Reshaping a minibinder against a KEOPS complex component

A glutamate on one of the target's helices stands out at this site, meeting tyrosine, serine and the backbone of the starting binder through hydrogen bonds. The target is a KEOPS complex component from a Candidatus Methanomethylophilaceae archaeon, and the binder has 72 residues. All structures and outcomes here are computed predictions, with no binding measurements behind them.

Target: MEHRVSVMGVRGDCPFDRAVEHITSLGGEVILLNPLYVYGENHVLSAVMHAERAFANGTNRSKTFLTETIMYIAGERQAGRALKKMRPGSDSEPRVMVLFDIDDPKLGDLGLERDDSVVEGTPEKAEAMGLDTCGLDVTYDELALELVAMLDIEKV

Starting binder: MAEVRKLPRGYIEVEARDEEERERILDTFDKQRIAHYPDPKDPNKIIIPQSAKRLDRRYGVEEIKEILKPLE

This is the structural model for those sequences.
Amino acid sequence: MEHRVSVMGVRGDCPFDRAVEHITSLGGEVILLNPLYVYGENHVLSAVMHAERAFANGTNRSKTFLTETIMYIAGERQAGRALKKMRPGSDSEPRVMVLFDIDDPKLGDLGLERDDSVVEGTPEKAEAMGLDTCGLDVTYDELALELVAMLDIEKV
Amino acid sequence: MAEVRKLPRGYIEVEARDEEERERILDTFDKQRIAHYPDPKDPNKIIIPQSAKRLDRRYGVEEIKEILKPLE
């Protein structure tokens, strides 16, 4: 993995633009995601690895690395659809925060508190993401990684 | 040569010996459009999933070994 990546859950009232400006001022990059469509840390890390490889190979579908990563997390081949799906429902609900190339996001300065249970998979998330074992002996964590991998294979 | 093994659930694990071999394997799977992901906890372990309803084919261990044979 080329980037230094941190995946965490956050709670608190913080406008999206303020969070982005804050993390950028510290030298990092940030993605804020609707937790309903995130199934654990490895789901996000796998998406990052796929986006890194897409850019290295020139097969990226979007202009920016952050949008490409969101497309892999979402399992959406169109950037607009991925952004719509992954957009947090509000600036006050729990969100998944993905940080790039930053050690300490200083969440207290944003009025945010870390809660990694927001990142963890749940039955509600599996349903929302359409994760179906189809009677096979696979885990939902494995199906989330498969969802990411299928983006490069699946026909539109 | 990378080790190729079947996992209990029918997934295929390909274990690269080093980063150079990992990159060649990933490139091969990309070019042949074989669904795969590196294990985020061990990037030299590349997993070929087998459960997605939309996969147009599933692979066996011997088939993957044959695909990788030119990299030897």

Swapped residues always belong to the binder, and the partners they touch belong to the target. Each round is compared with the running best, initially the starting binder.

1. Q: What follows from Y11->I, L26->A and K41->S? Strand residue Y11 lies against target V138 and E142 and hydrogen-bonds to E146, helical L26 rests on R53, and loop residue K41 grazes N42. A: The design ranks worse. I11 and A26 keep only faint contact, and S41 has no steady partner. Lost packing is a plausible cause.

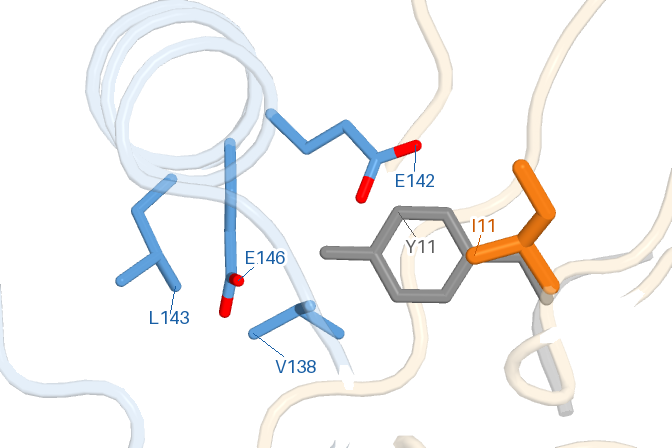
Y11->I near target V138, E142 and E146, with the old side chain gray, the new one orange and target residues blue. Dashes in these pictures mark polar contacts in a single prediction; a bond that most other predictions lack is treated as absent in the text.

2. Q: How do the loop swaps P40->L, K41->Y and P43->Y fare? P40 sits against target N42, L45 and S46, K41 brushes N42, and P43 meets M49. A: The modelled interface deteriorates. L40 trades S46 for M49, while the tyrosines find no new partners. Removing both prolines may loosen the loop.

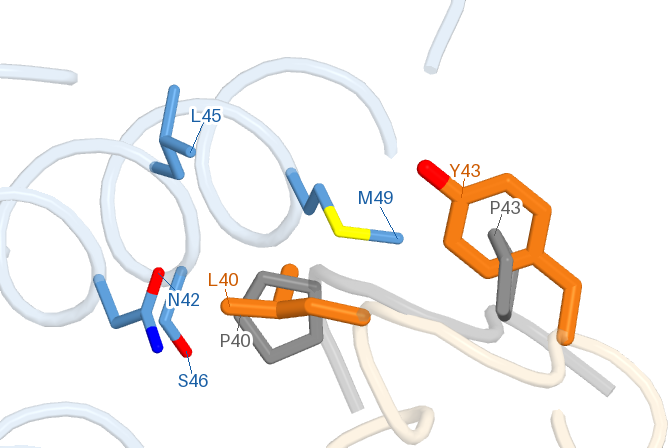
P40->L and P43->Y beside target N42, L45, S46 and M49.

3. Q: What does A52->P do alone? This loop alanine nestles against target E146 and M150, and its backbone hydrogen-bonds to E146. A: It is expected to hurt. P52 lies against C134 and L136 instead. Proline has no backbone NH to offer a carboxylate, which probably explains its departure from E146.

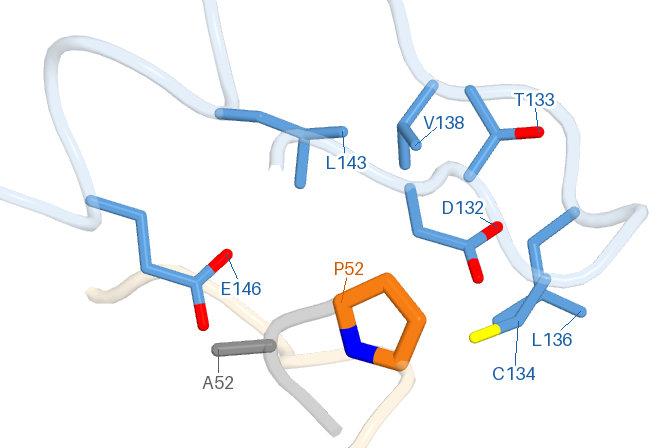
A52->P near target C134, L136 and E146, with the old binder laid onto the new pose.

4. Q: What about S51->D with A52->W? Both original loop residues hydrogen-bond to target E146, and A52 also touches M150. A: The pair ranks far worse. D51 puts a negative charge beside E146, and W52 loses the backbone bond and rests on L136. Repulsion and bulk could both contribute.

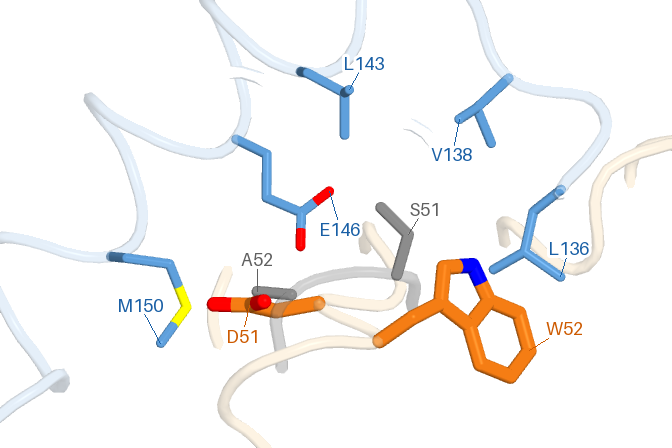
S51->D and A52->W with target L136, E146 and M150.

5. Q: Does P40->I matter, where the binder's loop covers target N42, L45 and S46? A: It is predicted to be tolerated, ranking about the same, and is not kept. Isoleucine covers the same residues, suggesting that this patch needs no proline ring specifically.

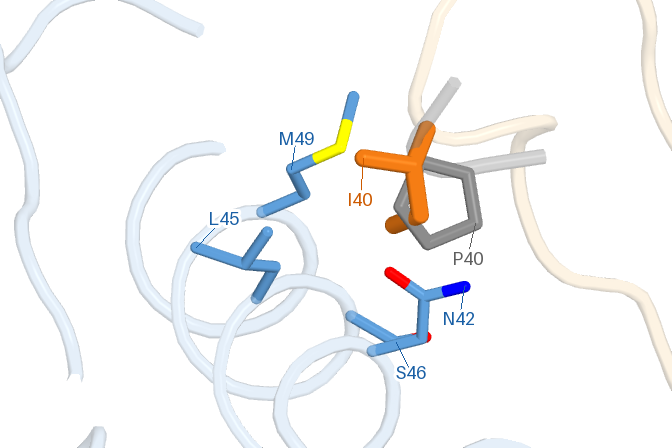
P40->I beside target N42, L45 and S46.

6. Q: How do R33->E, Q50->R and A52->K compare? Loop residue R33 touches target I153 and bonds to its backbone, Q50 skims E146, and A52 holds E146 and M150. A: They are predicted to be severely damaging. E33 and R50 make only glancing contact, and K52 shifts to C134 and L136. Losing the alanine's hold may again be part of the cost.

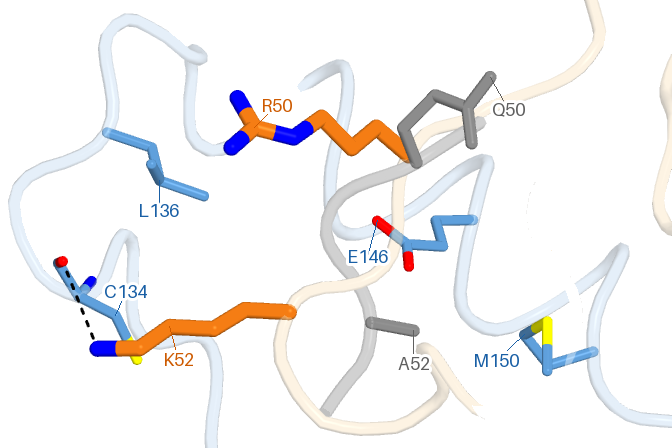
A52->K and Q50->R among target C134, L136, E146 and M150.

7. Q: What comes of the loop swaps I34->V, Y37->N and P49->K? I34 grazes target I153, Y37 covers L145 and A149, and P49 leans on E146. A: The design ranks far worse. V34 remains marginal, N37 hydrogen-bonds to S46 and H50 but leaves A149, and K49 stretches over L145, E146 and A149. New polar bonds may be poor compensation for aromatic cover on a nonpolar patch.

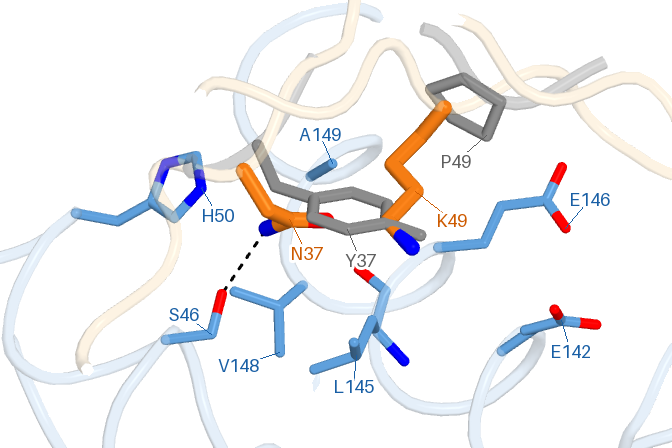
Y37->N and P49->K with target S46, H50, L145, E146 and A149.

8. Q: What happens with Y11->R and P43->A? Y11 spans target V138, E142 and E146, while P43 touches M49. A: The binder is predicted to bind much more weakly. R11 forms a salt bridge with E142 but abandons V138 and E146, and A43 loses M49. The charge pair apparently cannot offset these losses.

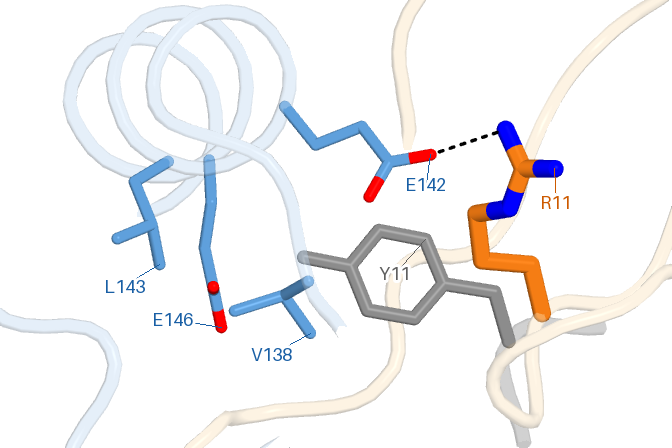
Y11->R near target V138, E142 and E146.

9. Q: What does R9->S do alone? This loop arginine lies along target D137, V138 and E142, bonding to the D137 backbone and forming a salt bridge with E142. A: It ranks better and becomes the running best. S9 only brushes D137 and V138, while binder A35 gains contact with target A149. The contacts do not readily explain the gain.

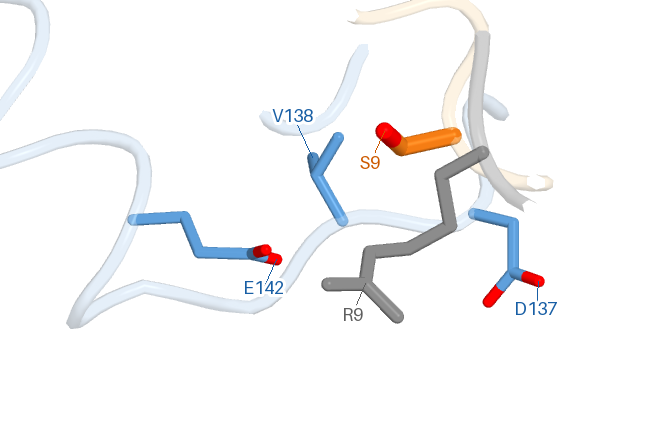
R9->S beside target D137, V138 and E142.

10. Q: How do H36->I and P49->Y fare? The loop backbone at H36 bonds to target H50, and P49 rests on E146. A: The modelled interface deteriorates sharply. I36 keeps the bond and Y49 extends to L145 and A149, but binder E23 and P40 lose contacts elsewhere. As in round 7, a large residue at 49 may disturb the binder's seating.

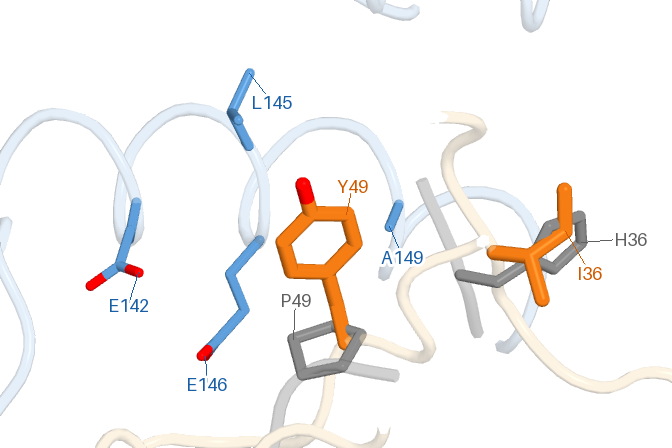
P49->Y and H36->I with target L145, E146 and A149.

11. Q: What about S51->G with L55->V? S51 now bonds to target E146 through both backbone and side chain, and loop residue L55 grazes M150. A: The ranking is essentially unchanged, and neither swap is kept. G51 retains the backbone bond, and V55 meets K155. The serine hydroxyl appears dispensable.

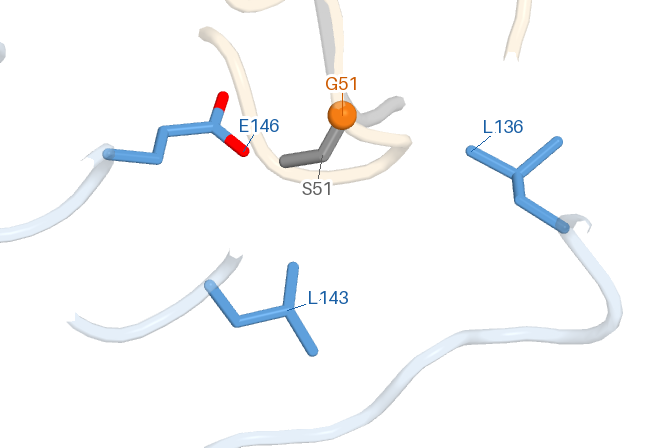
S51->G near target L136, L143 and E146.

12. Q: What follows from L26->P and S51->A? L26 lies against target R53, and S51 hydrogen-bonds to E146. A: The pair is predicted to be advantageous and joins the running best. P26 scarcely reaches R53, but the backbones of binder A51 and A52 both bond to E146. Alanine may settle the loop around the carboxylate, although neither swap is tested alone.

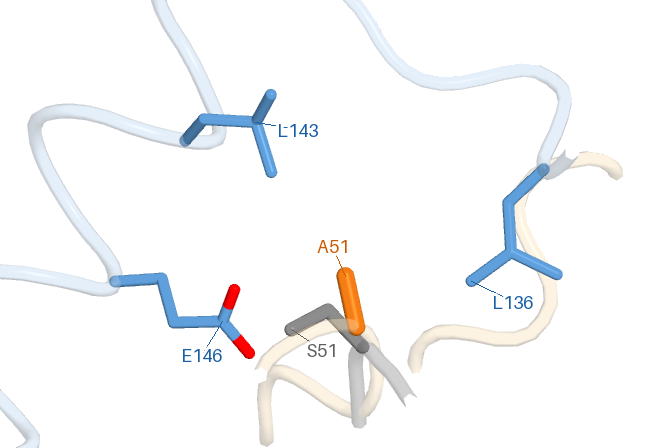
S51->A near target L136, L143 and E146.

13. Q: How do S9->L, D27->Y and A52->S compare? S9 now touches target V138, helical D27 pairs with R53, and A52 contacts E146 and M150. A: They rank far worse. L9 adds L136, Y27 exchanges the salt bridge for contact with N57, and S52 keeps E146 but loses M150. Lost charge pairing and nonpolar contact may both matter.

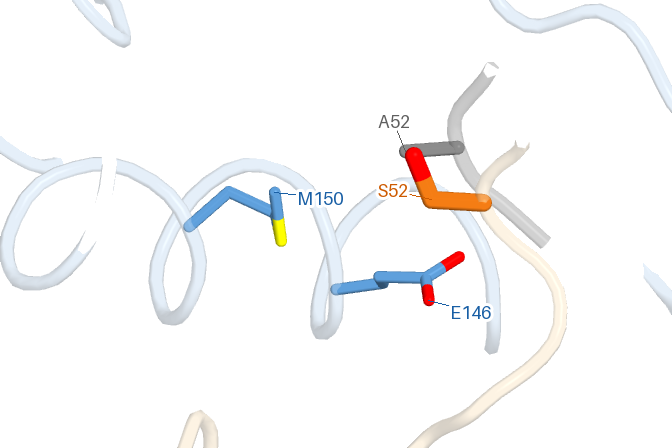
A52->S beside target E146 and M150.

14. Q: What comes of D27->S, R33->E and A51->R? D27 pairs with target R53, R33 skims D152 through K155, and the A51 backbone bonds to E146. A: Together they are expected to hurt greatly. S27 loses R53, and E33 only grazes I153. R51 forms a salt bridge with E146, but binder Q50 and A52 lose their backbone bonds to it, suggesting that arginine displaces the loop.

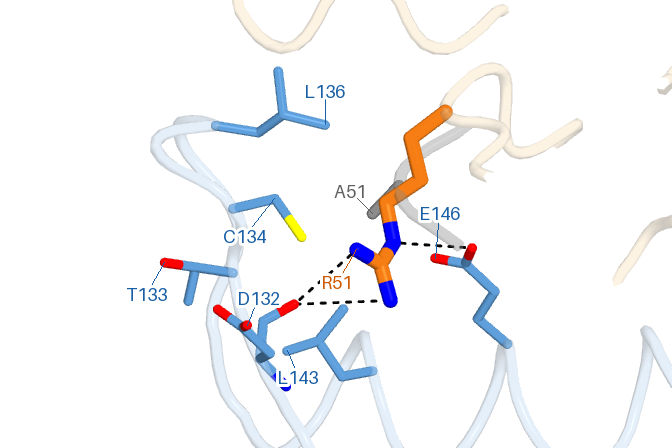
A51->R among target D132, L136, L143 and E146.

15. Q: What happens with the loop swaps S9->E, A35->K and P49->F? S9 meets target V138, A35 touches A149 and I153, and P49 rests on E146. A: The design ranks far worse. No reliable bound arrangement emerges, so contacts cannot explain the result. An acid near target D137 and E142, or crowding at binder positions 35 and 49, are only possibilities.

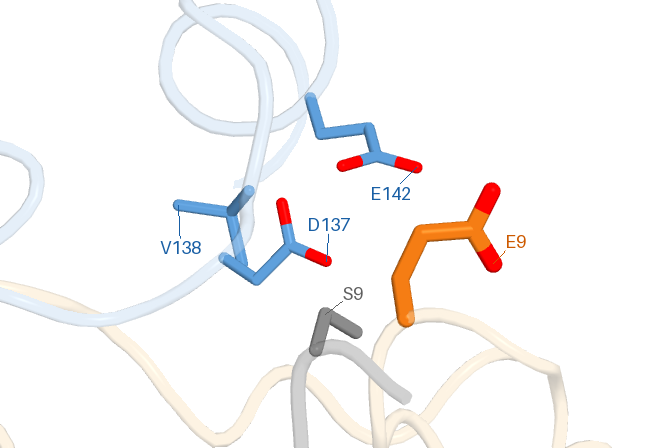
S9->E with target D137, V138 and E142.

16. Q: How do S9->N and D27->S fare? S9 contacts target V138, and D27 forms a salt bridge with R53. A: Predicted binding is much weaker. N9 adds a hydrogen bond to E142, but S27 has no steady partner and binder Q50 loses its backbone bond to E146. Removing D27 is a suspect shared with rounds 13 and 14, though never isolated.

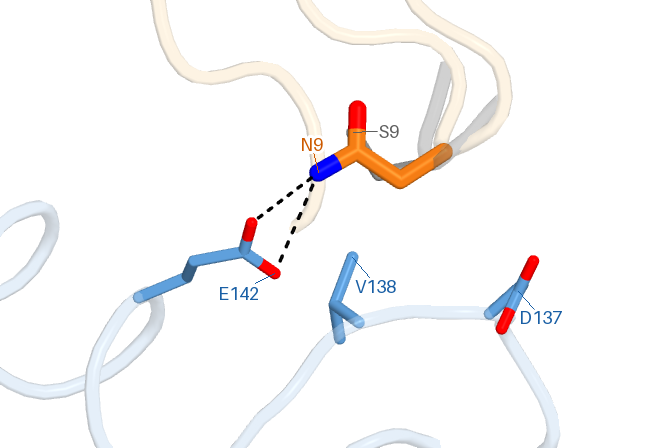
S9->N beside target D137, V138 and E142.

17. Q: What about Y11->F, P26->M and P38->Q? Y11 touches target V138 and bonds to E146, P26 grazes R53, and loop residue P38 meets M49. A: The modelled interface improves, and all three enter the running best. F11 lies against V138, E142 and E146, M26 restores packing against R53, and Q38 keeps M49. Binder E23 regains its R53 salt bridge, and S9 bonds backbone to backbone with target D137. Retained aromatic cover and relief of a helical proline could both contribute.

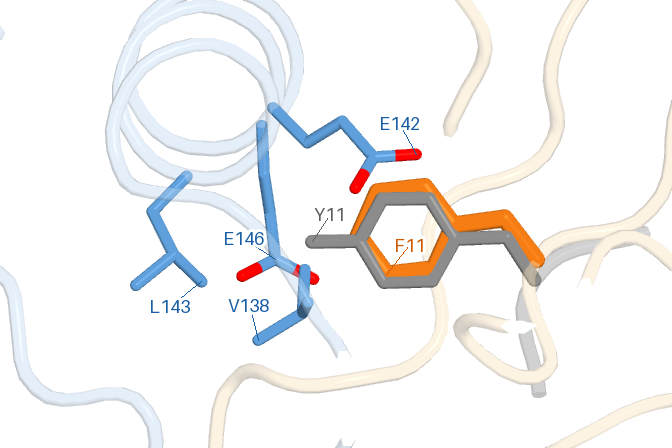
Y11->F near target V138, E142 and E146.

18. Q: What follows from L7->A, E23->G and R33->A? Strand residue L7 brushes target E142, helical E23 pairs with R53, and R33 skims D152, I153 and E154. A: The design ranks about level and is not adopted. A7 and G23 lack steady partners, and A33 just reaches I153. The E23 salt bridge seems expendable, perhaps because binder D30 also pairs with R53.

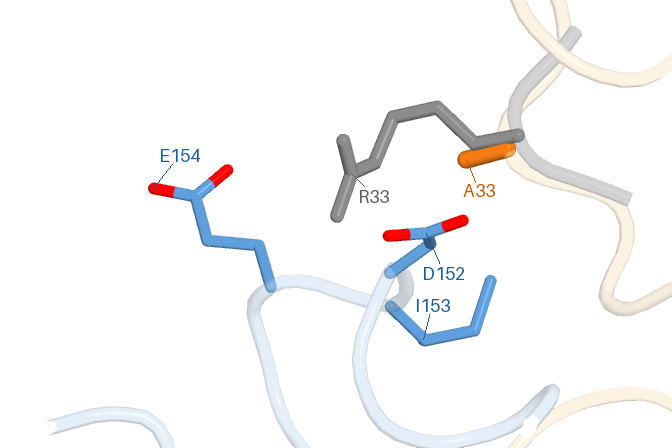
R33->A with target D152, I153 and E154.

19. Q: Does I34->T matter, at a loop position that only grazes target I153? A: It is predicted to be tolerated, with no clear change, so the running best stands. T34 is equally peripheral, which probably explains why added polarity matters little.

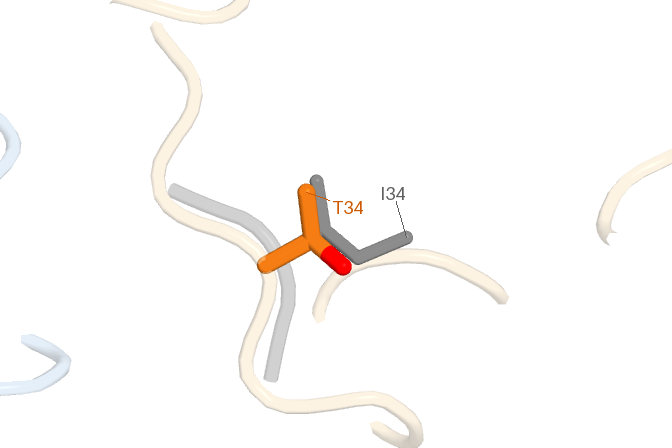
I34->T, with no target residue close enough to be drawn.

The overall best comes from round 17 and ranks far better than the start, with a confidently predicted interface. It carries R9->S, Y11->F, L26->M, P38->Q and S51->A.

Final binder: MAEVRKLPSGFIEVEARDEEERERIMDTFDKQRIAHYQDPKDPNKIIIPQAAKRLDRRYGVEEIKEILKPLE

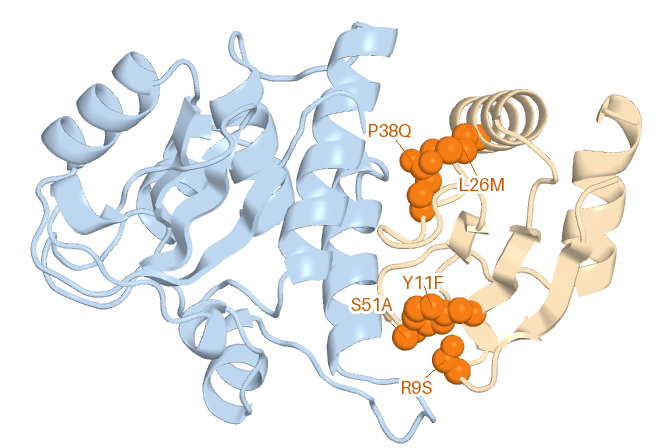
The final complex, with the target pale blue, the binder pale orange and side chains that differ from the start as orange spheres.

The predictions favor a binder that offers target E146 backbone hydrogen bonds from positions 50 to 52, with proline at 49, a small residue at 51 and alanine at 52 against target M150. They also favor serine at 9, an aromatic ring at 11 over target V138 and E142, and tyrosine at 37 over L145 and A149. Proline or isoleucine suits position 40 against target N42, L45 and S46. Around target R53, the preferred design has methionine at 26 and keeps the acids at 27 and 30.

Many of these preferences rest on combined swaps. With that caution, the predictions argue against bulk at binder positions 49, 51 and 52, an acid beside target E146, proline at 52, and trading backbone bonds or aromatic packing for a new salt bridge.